# Designing a minibinder against a Rhabditina globin domain

The target, a globin domain-containing protein from Rhabditina: MGALLDRLRGRPRIQPVRIREVWNSCIVSQQEYFHKVLLNVIRRNEGMRDIFMASRSHAQNDEERDFVLGQLANRITGWFGCLIMEDVISNISEFRHSCYTMGQQHAAYSKEPFKIVYWDEFMVAMIEELEEIGGVSKEDLKAWQTFLHIICEHILSGYQEARATMRTV

The starting design, an 80-residue minibinder: PRVVYTAEEAEEILESQLRRFRFRYADDDSEEAREIKDAFEALMSNPDAAVDFLASDDATDADGSFNFTRLLAALERLRR

Modelled complex:
């Protein structure tokens, strides 16, 4: 058994200090961070555009698009901000529950088709934007990659279980 | 309670896990990394095996985390 499998068995660990430093200095200070992430995602993926724009009948011009994305960006910023609070990020049970609940809520959302790989694409776009900002060390980027991986795992667990339960009932 | 996925759901789950593995270990050229990628691809090409693996108690730990050691064991069984 090699070093990689030992690391994978040891569970990825959240590094709260590195997460909060990047959050405060690079993400919150940029104000438009999540808006830029959303713009990049919807340019690359029509399915995600349809979900984030909340229907085929919305956003017929750039001003309506920017308003809708701005509202979504604010909600995402708020949600991550709550996760990164010391009493949540340092409490693995509370952290996991918040992510799992987010996934469950998305499974109940039935208006547009959703694919679980959309969360993966969103997280890649987040890291790409952090790299674009610059000044984030390799260690801090790695810490954020691990953080987003853990978030995605628990979101998907909640989503998948809720969706499958709804299918069988 | 264990969930039984459709073949399409199983492939999507494994694709997501493979994407996240590649994302986190892009610079890892080890034989172990290659074996893990091969296991994902083999199971994604065999929907019945993918569904069986994900329906089993082996695919995730008690906290819901994906089990890479059991993924490799599933590939070994598939090759028999």
């Amino acid at each position: 058994m090699g070093a990689l499998l030992d690391r994978l068995r040891g569970r990825p660990r959240i590094q709260p200090v590195r997460i909060r430093e990047v959050w405060n200095s690079c993400i919150v200070s940029q104000q438009e961070y999540f808006h830029k992430v959303l713009l990049n995602v919807i340019r690359r993926n029509e399915g995600m555009r349809d979900i984030f724009m909340a229907s085929r009948s919305h956003a017929q011009n750039d001003e309506e698009r920017d308003f809708v994305l701005g509202q979504l960006a604010n909600r995402i910023t708020g949600w991550f901000g709550c996760l990164i609070m010391e009493d949540v990020i340092s409490n693995i049970s509370e952290f996991r529950h918040s992510c799992y609940t987010m996934g469950q809520q998305h499974a109940a959302y039935s208006k547009e088709p959703f694919k679980i790989v959309y969360w993966d694409e969103f997280m890649v776009a987040m890291i790409e934007e952090l790299e674009e900002i610059g000044g984030v060390s390799k260690e801090d980027l790695k810490a954020w990659q691990t953080f987003l991986h853990i978030i995605c795992e628990h979101i998907l667990s909640g989503y998948q279980e809720a969706r499958a339960t709804m299918r069988t009932v | 309670p264990r969930v039984v996925y459709t073949a399409e759901e199983a492939e999507e789950i494994l694709e997501s896990q493979l994407r996240r593995f590649r994302f986190r270990y892009a610079d890892d050229d080890s034989e172990e990394a290659r074996e893990i990628k091969d296991a994902f691809e083999a199971l994604m090409s065999n929907p019945d095996a993918a569904v069986d693996f994900l329906a089993s108690d082996d695919a995730t730990d008690a906290d819901g985390s994906f089990n890479f050691t059991r993924l490799l064991a599933a590939l070994e069984r598939l090759r028999r």

The binder's first helix lies along a helical face of the target, where nonpolar residues such as Ile116 and Val124 mingle with charged ones such as Asp120, Glu153 and Arg167. Other binder segments meet Leu4, Leu5 and Leu8 in the target's N-terminal helix. All structures and binding effects described here are computed, not measured.

## Trial 1: Ile13Val, Asp61Asn and Ser65Glu

Judged against the starting design, this variant's predicted hold on the target is much firmer. Binder Ile13 rests on the target's Ile116 and Gln160, whereas the smaller valine only grazes Ile116 and Leu156. Binder Glu9 gains a hydrogen bond to target Gln160, perhaps using the vacated space. In a binder loop, Glu65 reaches target Pro12, while position 61 makes no lasting contact in either form. No mutation can be credited alone, and all three are carried forward.

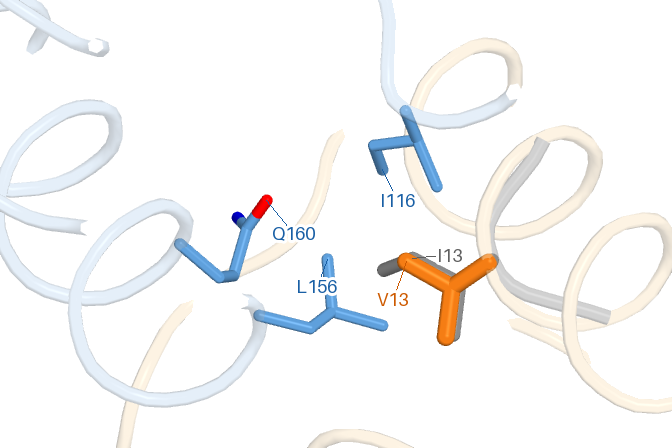
Ile13Val beside target Ile116, Leu156 and Gln160, with the old side chain gray, the new one orange and target residues blue. Throughout, dashed lines are the polar contacts of just the one model drawn; a bond that most other predictions lack is treated as absent in the text.

## Trial 2: Glu9Pro

The binder with Glu9Pro should bind far less avidly than the best design so far. Glu9, in the first helix, forms salt bridges with target Arg163 and Arg167 as well as its hydrogen bond to Gln160. Proline offers no charge and tends to disrupt helices, either of which could explain why no reliable binding arrangement emerges. Glu9 stays.

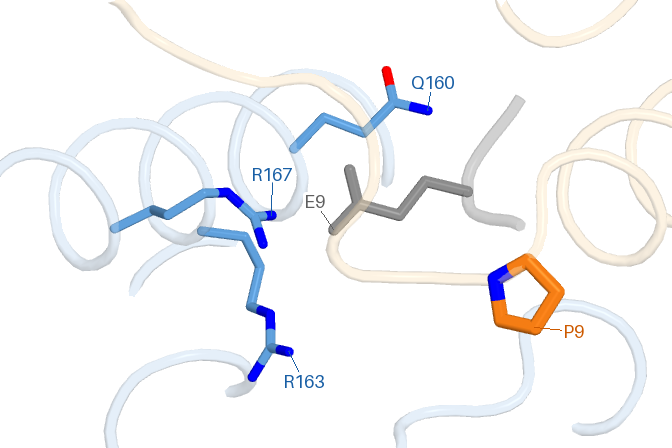
Glu9Pro with target Gln160, Arg163 and Arg167.

## Trial 3: Ser16Asn, Phe21Leu and Phe23Asp

One would expect this variant to bind much more weakly than the best design so far. In the first helix, Ser16 hydrogen-bonds to target Asp120, Phe21 touches Leu4, and Phe23 covers Val124, Ile127 and Gln145. The variant cannot be placed with confidence and is dropped. Putting aspartate against a largely nonpolar patch is a plausible cause, though it is not tested alone.

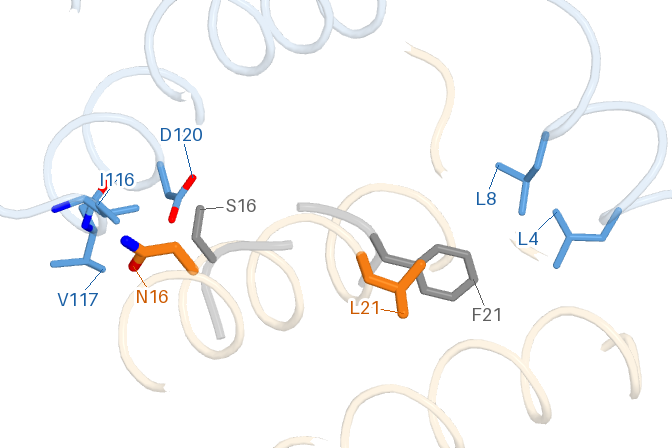
Ser16Asn and Phe21Leu, laid onto the earlier design's pose, near target Leu4, Leu8, Ile116 and Asp120.

## Trial 4: Tyr25Met

With Tyr25Met, predicted affinity falls sharply relative to the best design so far. Methionine, late in the first helix, touches target Leu4 and Leu8 just as tyrosine does, so the local contacts do not explain the drop. Elsewhere, binder Arg20 loses a hydrogen bond to target His149. Tyr25 is retained.

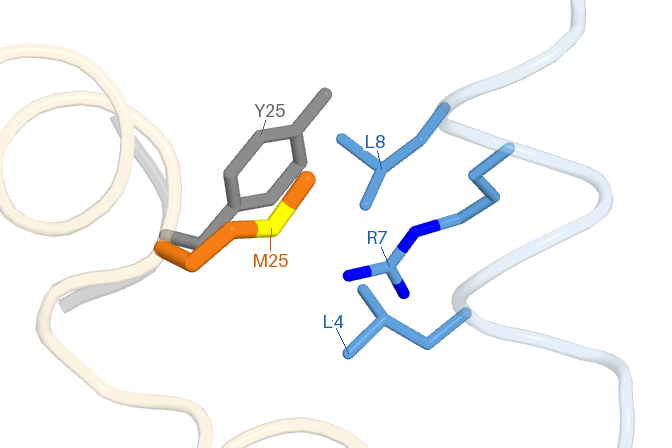
Tyr25Met with target Leu4, Arg7 and Leu8.

## Trial 5: Phe66Ala

Against the best design so far, the Phe66Ala variant's modelled grip is far looser. Loop residue Phe66 hydrogen-bonds to target Glu153 through its backbone. Alanine has the same backbone yet loses the bond, suggesting that the ring holds the loop in position. Binder Gln17 also loses its bond to Glu153. Phe66 stays.

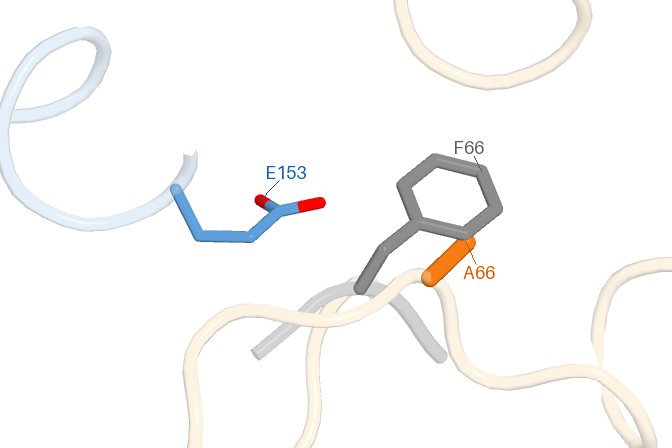
Phe66Ala with target Glu153.

## Trial 6: Ser16Arg

The Ser16Arg binder is predicted to bind much less avidly than the best design so far. Arginine might seem a natural partner for target Asp120, but serine already reaches that carboxylate, and the variant has no dependable pose. There is probably too little room for a long side chain. Serine is kept.

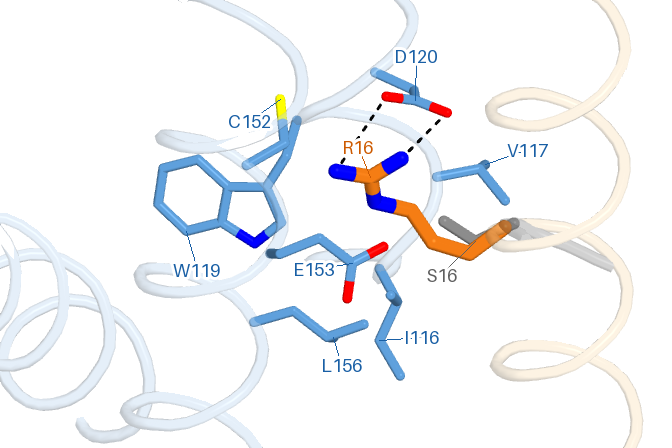
Ser16Arg among target Ile116, Trp119, Asp120, Cys152 and Glu153.

## Trial 7: Tyr25Leu

One would expect Tyr25Leu to weaken binding greatly compared with the best design so far. Leucine preserves contact with target Leu4 and Leu8, although binder Phe21 leaves Leu4. Since methionine also fares poorly, nonpolar character seems insufficient here, and tyrosine's flat ring or hydroxyl may matter. Tyr25 remains.

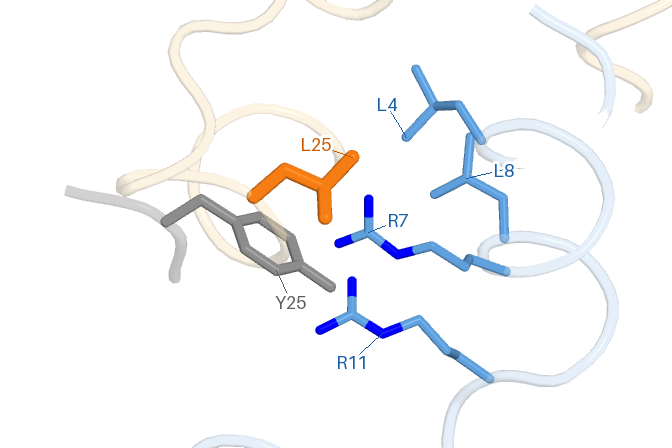
Tyr25Leu with target Leu4, Arg7, Leu8 and Arg11.

## Trial 8: Thr69Ile

With Thr69Ile, computed affinity rises relative to the best design so far. Threonine, in the binder's fourth helix, only brushes target Leu5 and Arg9, while isoleucine settles against them. Replacing a hydroxyl with more hydrocarbon probably suits the leucine and the aliphatic stem of the arginine. Binder Glu65 also gains a hydrogen bond to target His154. Ile69 is carried forward.

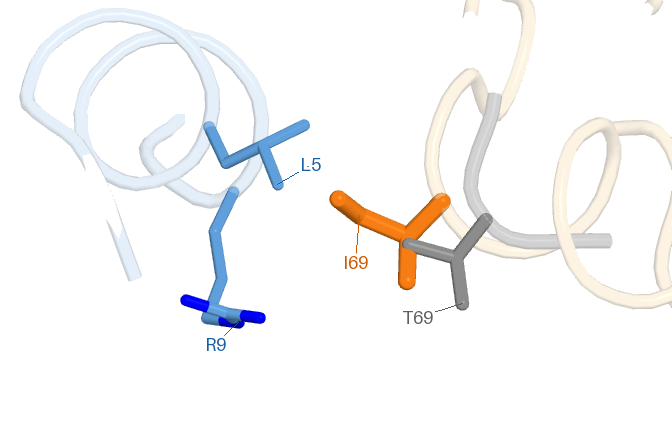
Thr69Ile with target Leu5 and Arg9.

## Trial 9: Glu12Lys, Tyr25Met and Phe66Tyr

Judged against the best design so far, this variant's predicted hold is much looser. Lysine puts a positive charge where binder Glu12 pairs with target Arg163, methionine repeats an unfavorable change beside Leu4 and Leu8, and tyrosine alters the loop bonded to Glu153. No convincing complex forms, and the effects cannot be separated. None is kept.

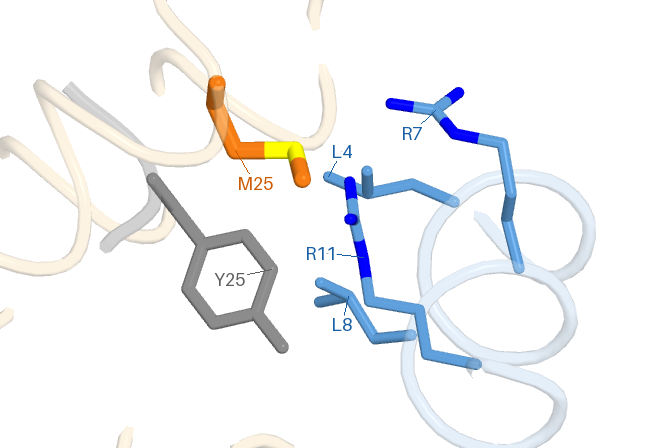
Tyr25Met beside target Leu4, Arg7, Leu8 and Arg11.

## Trial 10: Glu9Gln, Arg19Ser and Glu65Gln

This binder should bind far less avidly than the best design so far. Each mutation removes a charge: Glu9 faces target Arg163 and Arg167, Arg19 pairs with Glu121, and Glu65 hydrogen-bonds to His154. The variant's placement is uncertain, possibly because neutral groups cannot replace the salt bridges. All three are discarded.

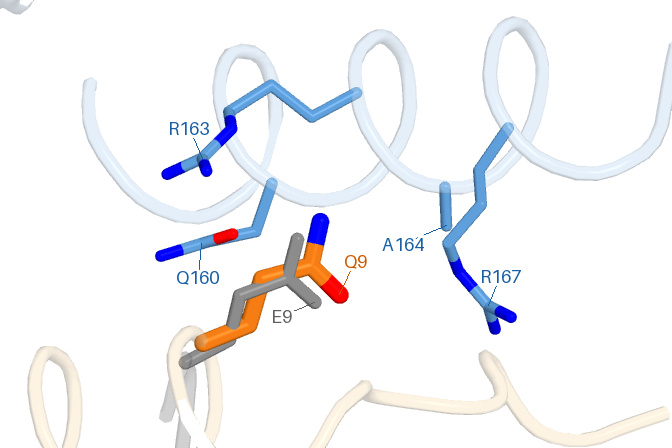
Glu9Gln with target Gln160, Arg163, Ala164 and Arg167.

## Trial 11: Leu18Arg

One would expect the Leu18Arg variant to bind much more weakly than the best design so far. Leu18 has no persistent target contact, so the interface does not explain why the variant lacks a reliable pose. The leucine may support the binder's own fold, and it stays.

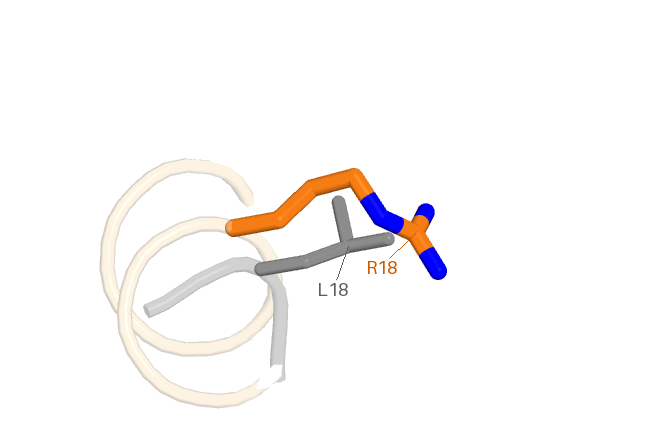
Leu18Arg, with no target residue close enough to be drawn.

## Trial 12: Glu32Phe, Asp63Trp and Phe68Val

With these mutations, predicted affinity drops steeply relative to the best design so far. Glu32, in the second helix, hydrogen-bonds to the target backbone at Gly2 and Leu4. Loop residue Asp63 pairs with target Arg11 and Arg96, and Phe68, in the fourth helix, lies against Leu8. Lost carboxylates or reduced packing could account for the absence of a credible pose. The set is rejected.

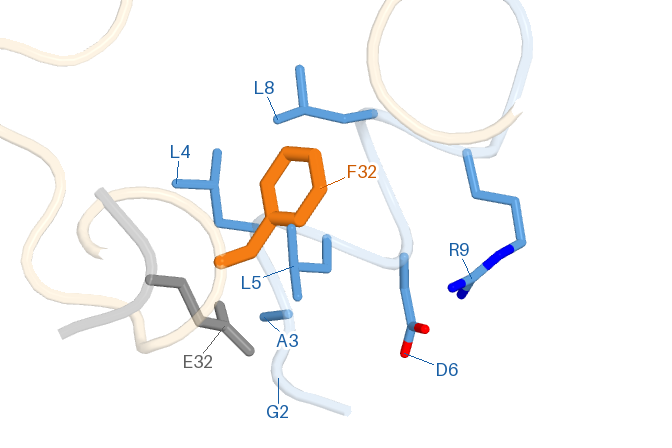
Glu32Phe, laid onto the earlier design's pose, near target Gly2, Ala3, Leu4 and Leu5.

## Trial 13: Val4Asp

The Val4Asp variant's modelled hold is about as firm as that of the best design so far. This binder loop residue bonds to target Gln160 and Arg167 through its backbone, and aspartate does the same, which probably explains the tolerance. Val4 is retained.

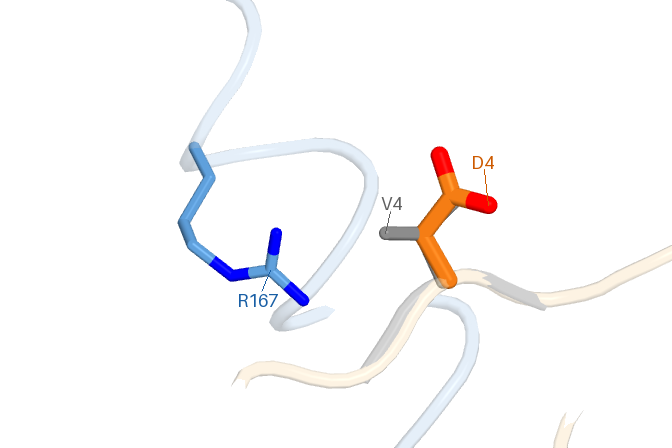
Val4Asp with target Arg167.

## Trial 14: Gln17Lys, Arg24Met and Asp27Glu

This binder is expected to bind more avidly than the best design so far. In the first helix, Lys17 turns glutamine's hydrogen bond with target Glu153 into a salt bridge. Met24 gives up arginine's hydrogen bond to His149 but nestles against both His149 and Met123. Loop position 27 has no stable contact before or after. Charge pairing and nonpolar packing may both contribute, and all three mutations are carried forward.

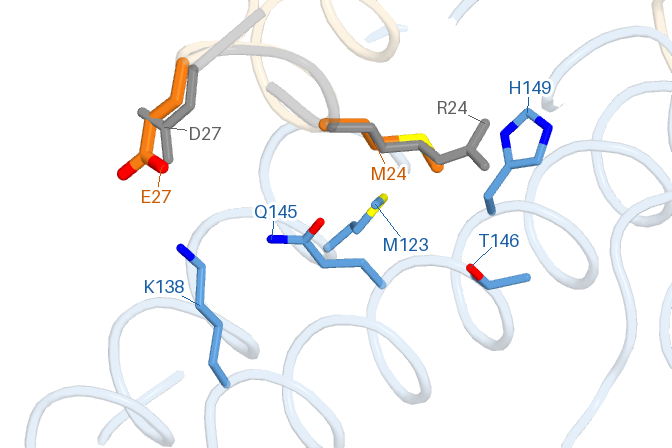
Arg24Met and Asp27Glu with target Met123, Lys138, Gln145 and His149.

## Trial 15: Glu12Ser, Arg20Lys and Asn61Asp

One would expect this variant to bind far more weakly than the best design so far. Ser12 loses glutamate's salt bridge to target Arg163. Lys20 still pairs with Asp120 and Glu153 but lacks arginine's hydrogen bond to His149 and contact with Met123. Asp61 loses a faint contact with Arg11. Matching charge may be insufficient at position 20, though the other changes confound this reading. None is kept.

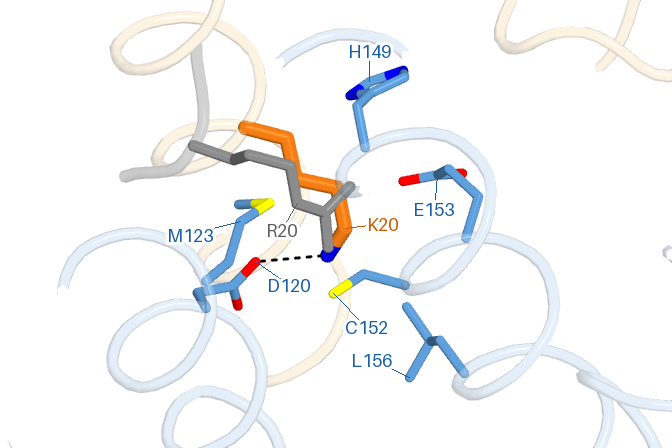
Arg20Lys among target Asp120, Met123, His149 and Glu153.

## Trial 16: Val13Met, Ser16Phe and Arg20Leu

With these mutations, computed affinity is greatly decreased relative to the best design so far. Met13 trades target Ile116 for Leu156 and Gln160. Phe16 spreads from Ile116 to His149 and Leu156 but cannot make serine's bond to Asp120, and Leu20 forfeits the salt bridges to Asp120 and Glu153. The binder shifts, suggesting that added bulk cannot substitute for these polar partners. The variant is dropped.

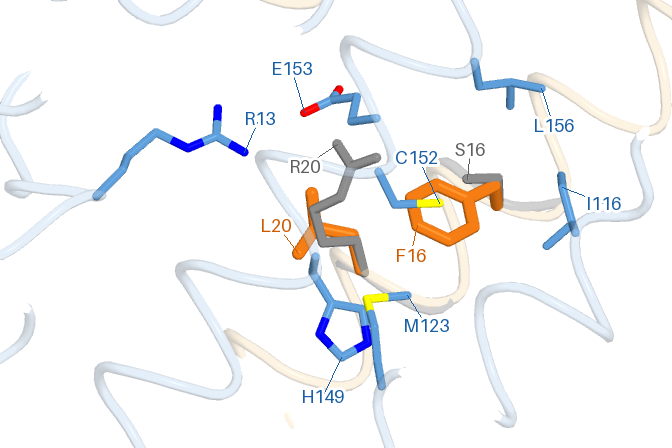
Arg20Leu and Ser16Phe, with the old binder laid onto the new pose, near target Ile116, His149, Glu153 and Leu156.

## What the target wants from a binder

The best design overall comes from trial 14: PRVVYTAEEAEEVLESKLRRFRFMYAEDDSEEAREIKDAFEALMSNPDAAVDFLASDDATNADGEFNFIRLLAALERLRR

It combines Ile13Val, Gln17Lys, Arg24Met, Asp27Glu, Asp61Asn, Ser65Glu and Thr69Ile. Its interface is modelled with confidence, and its predicted binding is much stronger than the starting design's.

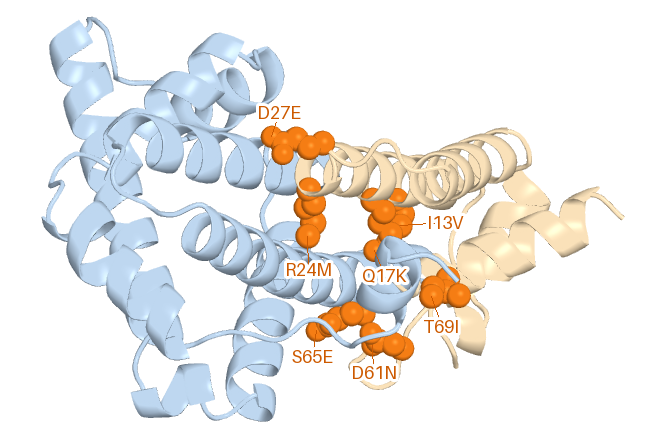
The final complex, with the target pale blue, the binder pale orange and side chains that differ from the start as orange spheres.

The predictions favor a first helix with charges complementary to the target's: binder Glu9 and Glu12 facing Arg163 and Arg167, and Lys17, Arg19 and Arg20 facing Asp120, Glu121 and Glu153. Between them, position 16 appears to need a small hydrogen-bonding side chain. Binder Phe23 and Met24 cover the nonpolar patch around target Met123, while Tyr25, Phe68 and Ile69 meet the N-terminal leucines. Binder Glu32, Asp63 and Glu65 add polar anchors, though these, like several helix positions, are tested only in combination.

The predictions disfavor proline at binder position 9, bulk at 16, aliphatic replacements for Tyr25, and sets of mutations that remove salt bridges. They also favor keeping Leu18 and Phe66, whose side chains may shape the binder itself.